Minibinder recognition of an MPN domain protein

The target is an MPN domain-containing protein from the bacterial family Erysipelotrichaceae, and the sequence used may be just one domain of it.

Target sequence: MSIIKVKELKVDERPREKALKHGVEKLSNVELLAVLLRCGYRGVSAIELADKLLTESEGLVSLFSMSFEELIKIKGISAIKALELMSVFELSKRSSFAKINNQPIFNNPDMVYAYLNKKIGLKKQEHFYVLYLNVKNQIIHEATVFVGTLNVSVVHPREVFKAAIQKHAAAIIVAHNHPSGSPEPSEQDLQLTKKLIESGKIIGIPIIDHIIVAQNNHFSFIENGLIQHEK

The binder is a helical miniprotein of 82 residues.

Starting sequence: RDFLREIDRRMDRRLDRQFDRYGVDDPEERRELLRERKEFFRLLFIDDDDGDDDFDWKDDLDFFLESSERGIRWLLRLRRRR

The site centers on two target helices, one bearing Arg158, Phe161, Lys162 and Ile165, the other Ile202 and Ile203, with loops around them. The binder's second and third helices lie against this surface. All structures and binding outcomes here are computer predictions, not measurements. Each round alters the working design, meaning the best so far, and every swap is in the binder.

Round 1. Trp74Phe leaves predicted binding about the same. The tryptophan, on the third helix, rests against target Lys201, whereas the smaller phenylalanine rests against Glu230. Neither ring seems better suited to these charged neighbors, and the starting design stays.

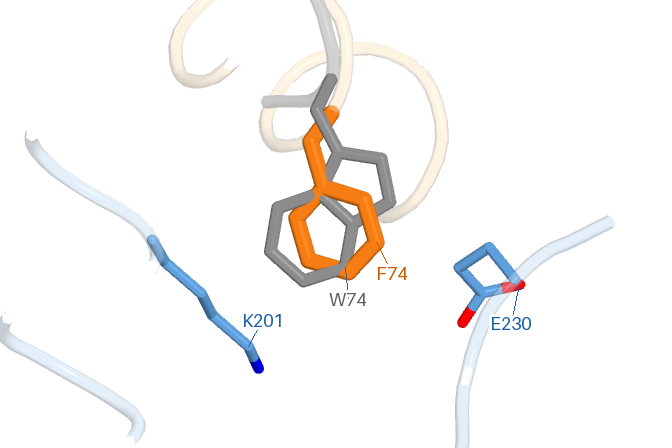
Trp74Phe beside target Lys201 and Glu230, with the old side chain gray, the new one orange and target residues blue. Only one of the repeated predictions is pictured each time, with dashes for its possible hydrogen bonds; the text follows the consensus of the predictions, so the two can differ.

Round 2. With Leu34Ile, Phe40Leu, Leu43Glu and Ser67Ala, computed binding goes down. In the working design, Phe40 lies against target Phe161, Ser199, Ile202 and Ile203, Leu43 touches His156, Ser67 hydrogen-bonds to the Ile203 backbone, and Leu34 has no lasting partner. The variant cannot be placed reliably. A shorter side chain at 40 or a charge at 43 might disturb the packing, but the swaps cannot be separated, and none is kept.

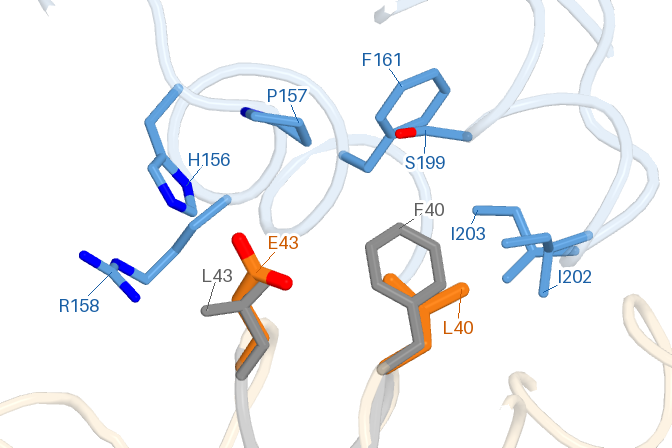
Phe40Leu and Leu43Glu overlaid on the earlier pose, near target His156, Phe161, Ile202 and Ile203.

Round 3. Ser67Lys with Leu78Ile is predicted to destabilize the complex severely. Ser67 sits close enough to bond with the backbone of target Ile203, while Leu78 leans on Glu230. No dependable arrangement emerges for the variant, which is dropped. A long, charged lysine plausibly lacks room at 67, though the isoleucine may contribute.

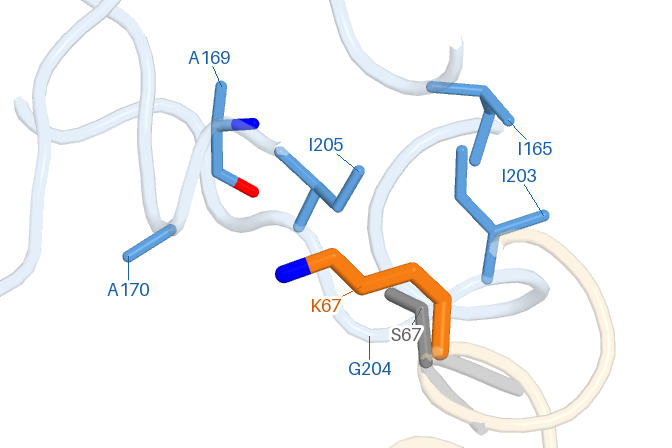
Ser67Lys overlaid on the earlier pose, among target Ile165, Ile203 and Ile205.

Round 4. Phe45His makes predicted binding much weaker. Phe45, on the second helix, covers target Ile165 and lies along Lys162 and Gln166, whose side chains offer nonpolar stems. With histidine the binder's position becomes uncertain, perhaps because a smaller, more polar ring covers this patch poorly. Phenylalanine stays.

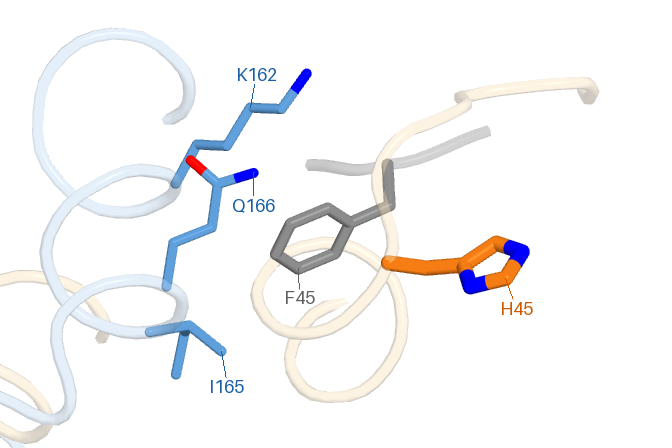
Phe45His overlaid on the earlier pose, against target Lys162, Ile165 and Gln166.

Round 5. Lys38Ile, Phe63Ala, Ser68Ala and Arg77Glu together send computed binding sharply down. Beforehand, Phe63 contacts target Ile165 and His168, the Ser68 backbone bonds to that of Ile203, Arg77 grazes Lys231, and Lys38 has no consistent contact. The variant lacks a trustworthy binding geometry, so the loss cannot be traced to any one swap. The set is discarded.

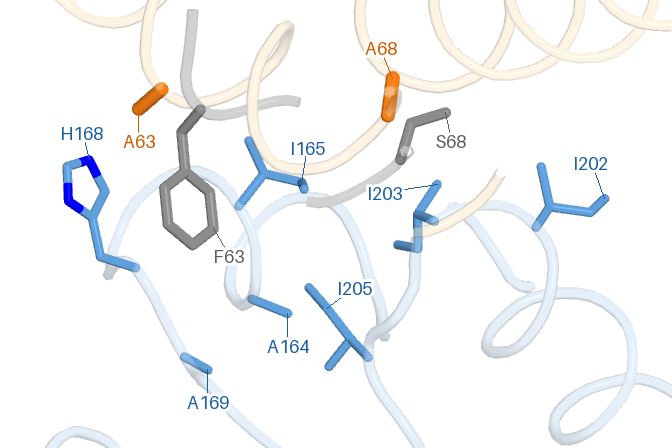
Phe63Ala and Ser68Ala overlaid on the earlier pose, near target Ile165, His168 and Ile203.

Round 6. Arg37Ala with Arg77Thr is predicted to impair binding greatly. Arg37, on the second helix, both lies against target Ile202 and hydrogen-bonds to its backbone, something alanine's methyl group cannot do. That is a likely cause, although the variant has no reliable placement, and this setback, like the previous one, also removes Arg77. Both arginines remain.

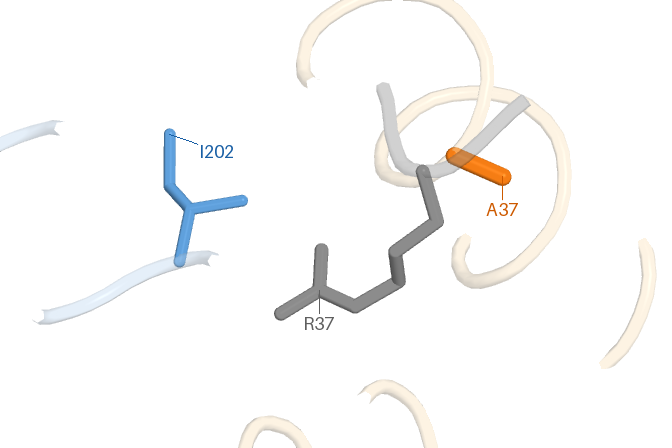
Arg37Ala beside target Ile202.

Round 7. Leu43Thr has no clear effect on computed binding. Leucine's contact with target His156 gives way to a backbone hydrogen bond with Arg158, and binder Asp48 gains a salt bridge to Lys162. The exchange appears even, suggesting that 43 need not be large and hydrophobic. The working design keeps leucine.

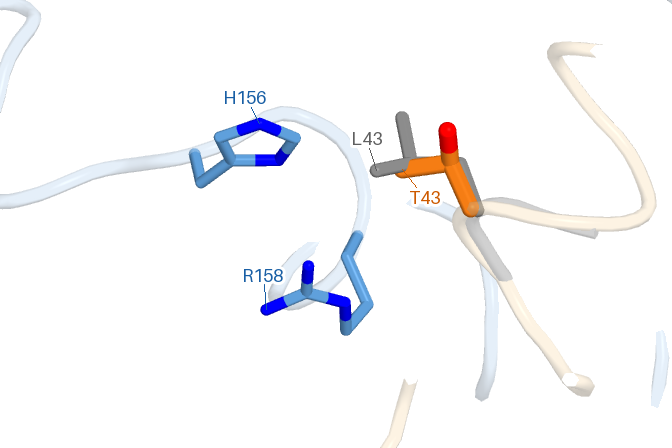
Leu43Thr beside target His156 and Arg158.

Round 8. Phe63Ala, now alone, is predicted to stabilize the complex. Alanine, on the third helix, still touches target Ile165 but gives up His168. Binder Asp60 gains a hydrogen bond to Gln166, Arg70 switches from the backbone of Gly204 to that of Ala169, and Ser68 loses its backbone bond to Ile203. Removing the ring may let the helix settle differently. The swap enters the working design, and shows that Ala63 by itself does not explain round 5.

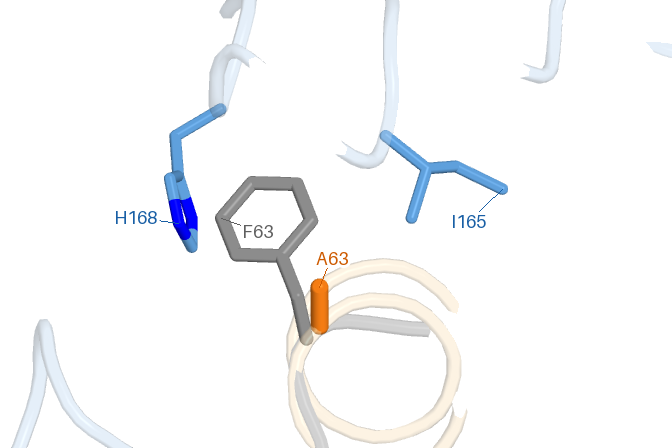
Phe63Ala near target Ile165 and His168, with the old binder overlaid on the new pose.

Round 9. After Ser68Ala and Gly71Ala, predicted binding is far weaker. Ser68 skims target Ile202 and Ile203, and Gly71 faces the stretch from Lys201 to Gly204. The variant has no well-defined placement and is dropped. Alanine is no larger than serine, but it adds a methyl group to glycine, so crowding at 71 is the likelier explanation.

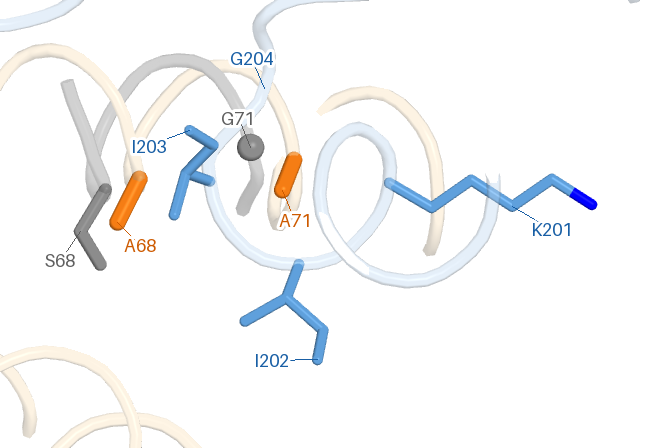
Gly71Ala and Ser68Ala facing target Lys201, Ile202, Ile203 and Gly204.

Round 10. Arg21Asn and Phe45Trp bring computed binding down steeply. Arg21, on the first helix, forms a salt bridge with target Glu58 that neutral asparagine cannot make. Tryptophan may also be too bulky for the spot Phe45 occupies on Lys162, Ile165 and Gln166. With the variant's position unresolved, either could be responsible, and neither is retained.

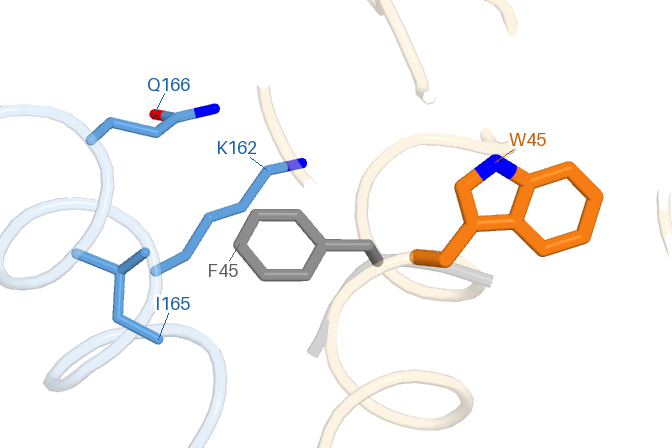
Phe45Trp overlaid on the earlier pose, against target Lys162, Ile165 and Gln166.

Round 11. Leu44Lys is predicted to destabilize the complex greatly. Leu44, on the second helix, nestles against target Arg158 and Phe161, and the lysine variant finds no convincing fit. It probably forces a positive charge into a nonpolar contact, next to an arginine that repels it. Leucine stays.

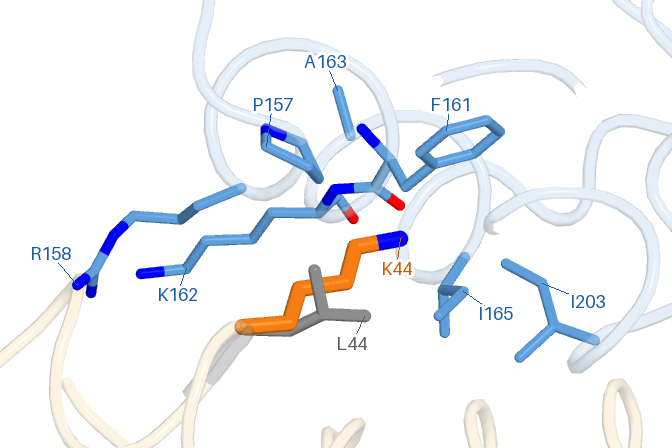
Leu44Lys overlaid on the earlier pose, near target Arg158, Phe161 and Lys162.

Round 12. With Ser67Ala and Trp74Arg, computed binding goes up. Ala67 loses serine's hydrogen bond but stays against target Ile203. Where Trp74 by now only brushes Glu230 and Lys231, arginine bonds to the Gly204 backbone, lies on Pro206 and forms a salt bridge with Glu230. A long cationic side chain seems well matched to a backbone carbonyl and a nearby acid, although the credit cannot be divided. Both swaps are carried forward.

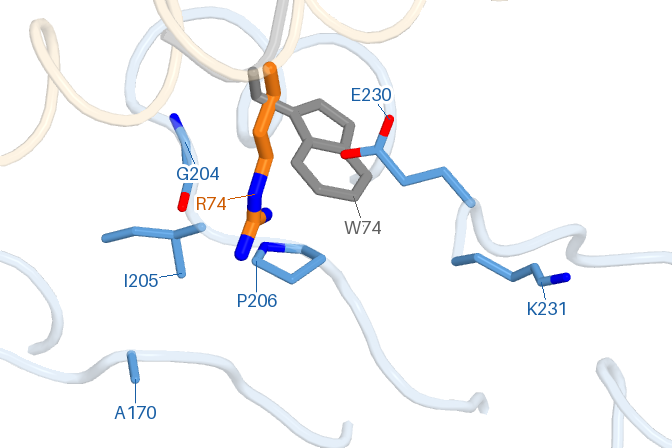
Trp74Arg among target Gly204, Pro206 and Glu230.

Round 13. Asp48Glu with Arg74Tyr is predicted to impair binding. Asp48, in a binder loop, pairs with target Arg158, but the longer glutamate holds no steady contact. Tyrosine touches Glu230 without arginine's salt bridge or its contacts with Gly204 and Pro206. Salt bridges from binder Arg17 and Arg21 to Glu58, and a contact between Asp56 and target Ser28, appear but apparently do not compensate. The working design is unchanged.

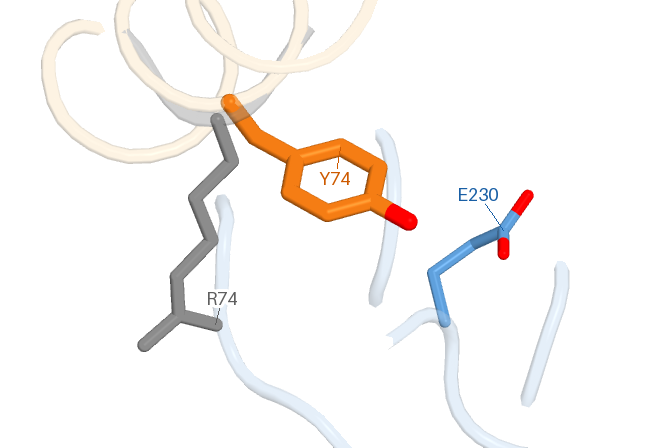
Arg74Tyr beside target Glu230, with the old binder overlaid on the new pose.

Round 14. Ala63Asn and Ser68Val leave predicted binding much weaker. Ala63 touches target Ile165, and Ser68 sits at the margin of Ile202 and Ile203. A polar amide may suit the isoleucine poorly, while branched valine favors helices less and could crowd its neighbors. No reliable structure of the complex distinguishes these possibilities, and the pair is rejected.

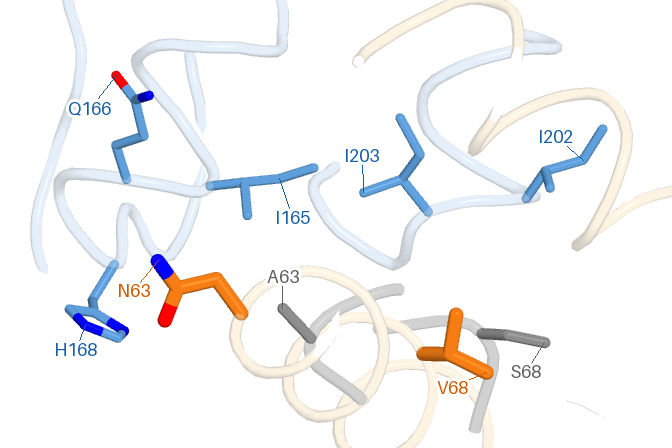
Ala63Asn and Ser68Val near target Ile165, Ile202 and Ile203.

Round 15. Under Ala67Ser, Ser68Ala, Arg74Trp and Leu78Ala, computed binding falls a long way. Ser67 regains its bond to the target Ile203 backbone, and binder Arg70 bonds to Gly204. Trp74 lies on Gly204 and Pro206 but lacks arginine's hydrogen bond and salt bridge. Ala68 remains a glancing contact, and Ala78 hardly reaches Glu230, which leucine rested on. Undoing round 12 plausibly contributes, though the contacts do not fully explain so large a fall. Nothing is kept.

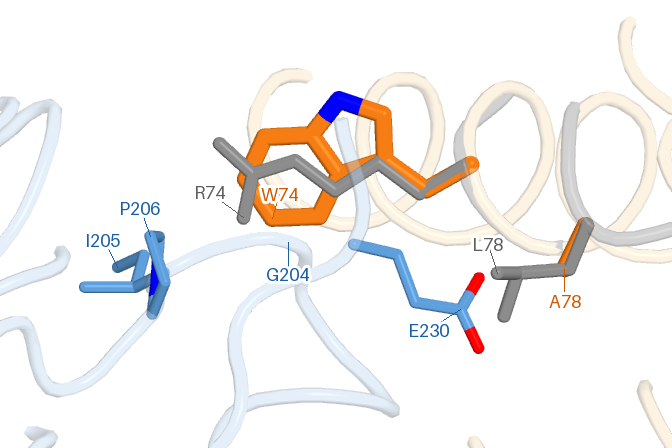
Arg74Trp and Leu78Ala near target Gly204, Pro206 and Glu230, with the old binder overlaid on the new pose.

Round 16. Phe40Met, Ser68Ala, Leu78Ala and Arg80Ala are together predicted to improve binding. Flexible methionine keeps target Ser199, Ile202 and Ile203 but lets go of Phe161. Ala68 makes a backbone-to-backbone bond with Ile203, Ala78 only grazes Glu230, and position 80 has no steady partner before or after. Binder Leu44 gains contact with Ile203 as Phe64 loses it, Arg17 pairs with Glu58, and Asp56 meets Ser28. No swap can be singled out, and all are kept. That Ala68 and Ala78 are tolerated here points toward Gly71Ala in round 9 and the reversions in round 15.

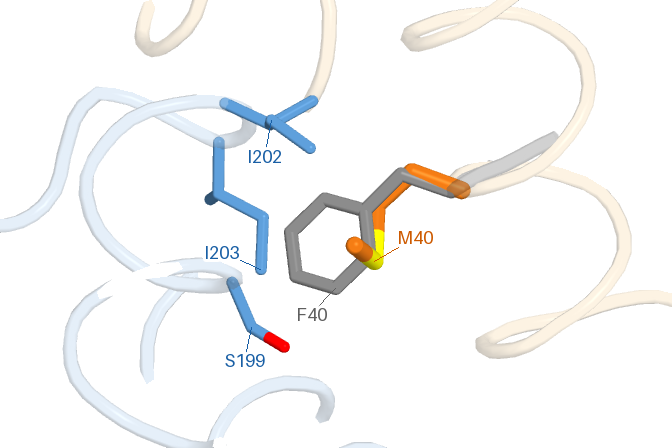
Phe40Met against target Ser199, Ile202 and Ile203, with the old binder overlaid on the new pose.

This last design is the best overall, with a confidently modelled interface and predicted binding far stronger than at the start. It carries Phe40Met, Phe63Ala, Ser67Ala, Ser68Ala, Trp74Arg, Leu78Ala and Arg80Ala.

Final sequence: RDFLREIDRRMDRRLDRQFDRYGVDDPEERRELLRERKEMFRLLFIDDDDGDDDFDWKDDLDAFLEAAERGIRRLLRARARR

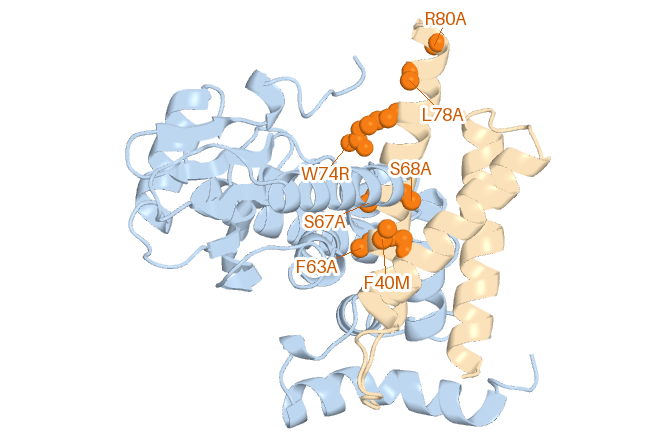
The final complex, with the target pale blue, the binder pale orange and side chains that differ from the start as orange spheres.

The predictions favor a nonpolar center on the binder's second helix: Leu44 against target Arg158, Phe161 and Ile203, Phe45 over Ile165, and Met40 on Ile202 and Ile203. Single swaps argue against lysine at 44 and histidine at 45, while 43 accepts threonine. On the third helix they favor small residues, most clearly alanine in place of phenylalanine at 63, along with alanine at 67 and 68 and glycine at 71.

Around this center they favor charged side chains that reach specific target groups: Arg37 to the Ile202 backbone, Arg74 to the Gly204 backbone, Arg17 and Arg21 to Glu58, and Asp48 beside Arg158. On the less certain evidence of combined swaps, they disfavor removing Arg21 or Arg37, returning an aromatic ring to 74, placing asparagine at 63 or tryptophan at 45, and adding bulk at 67, 68 or 71.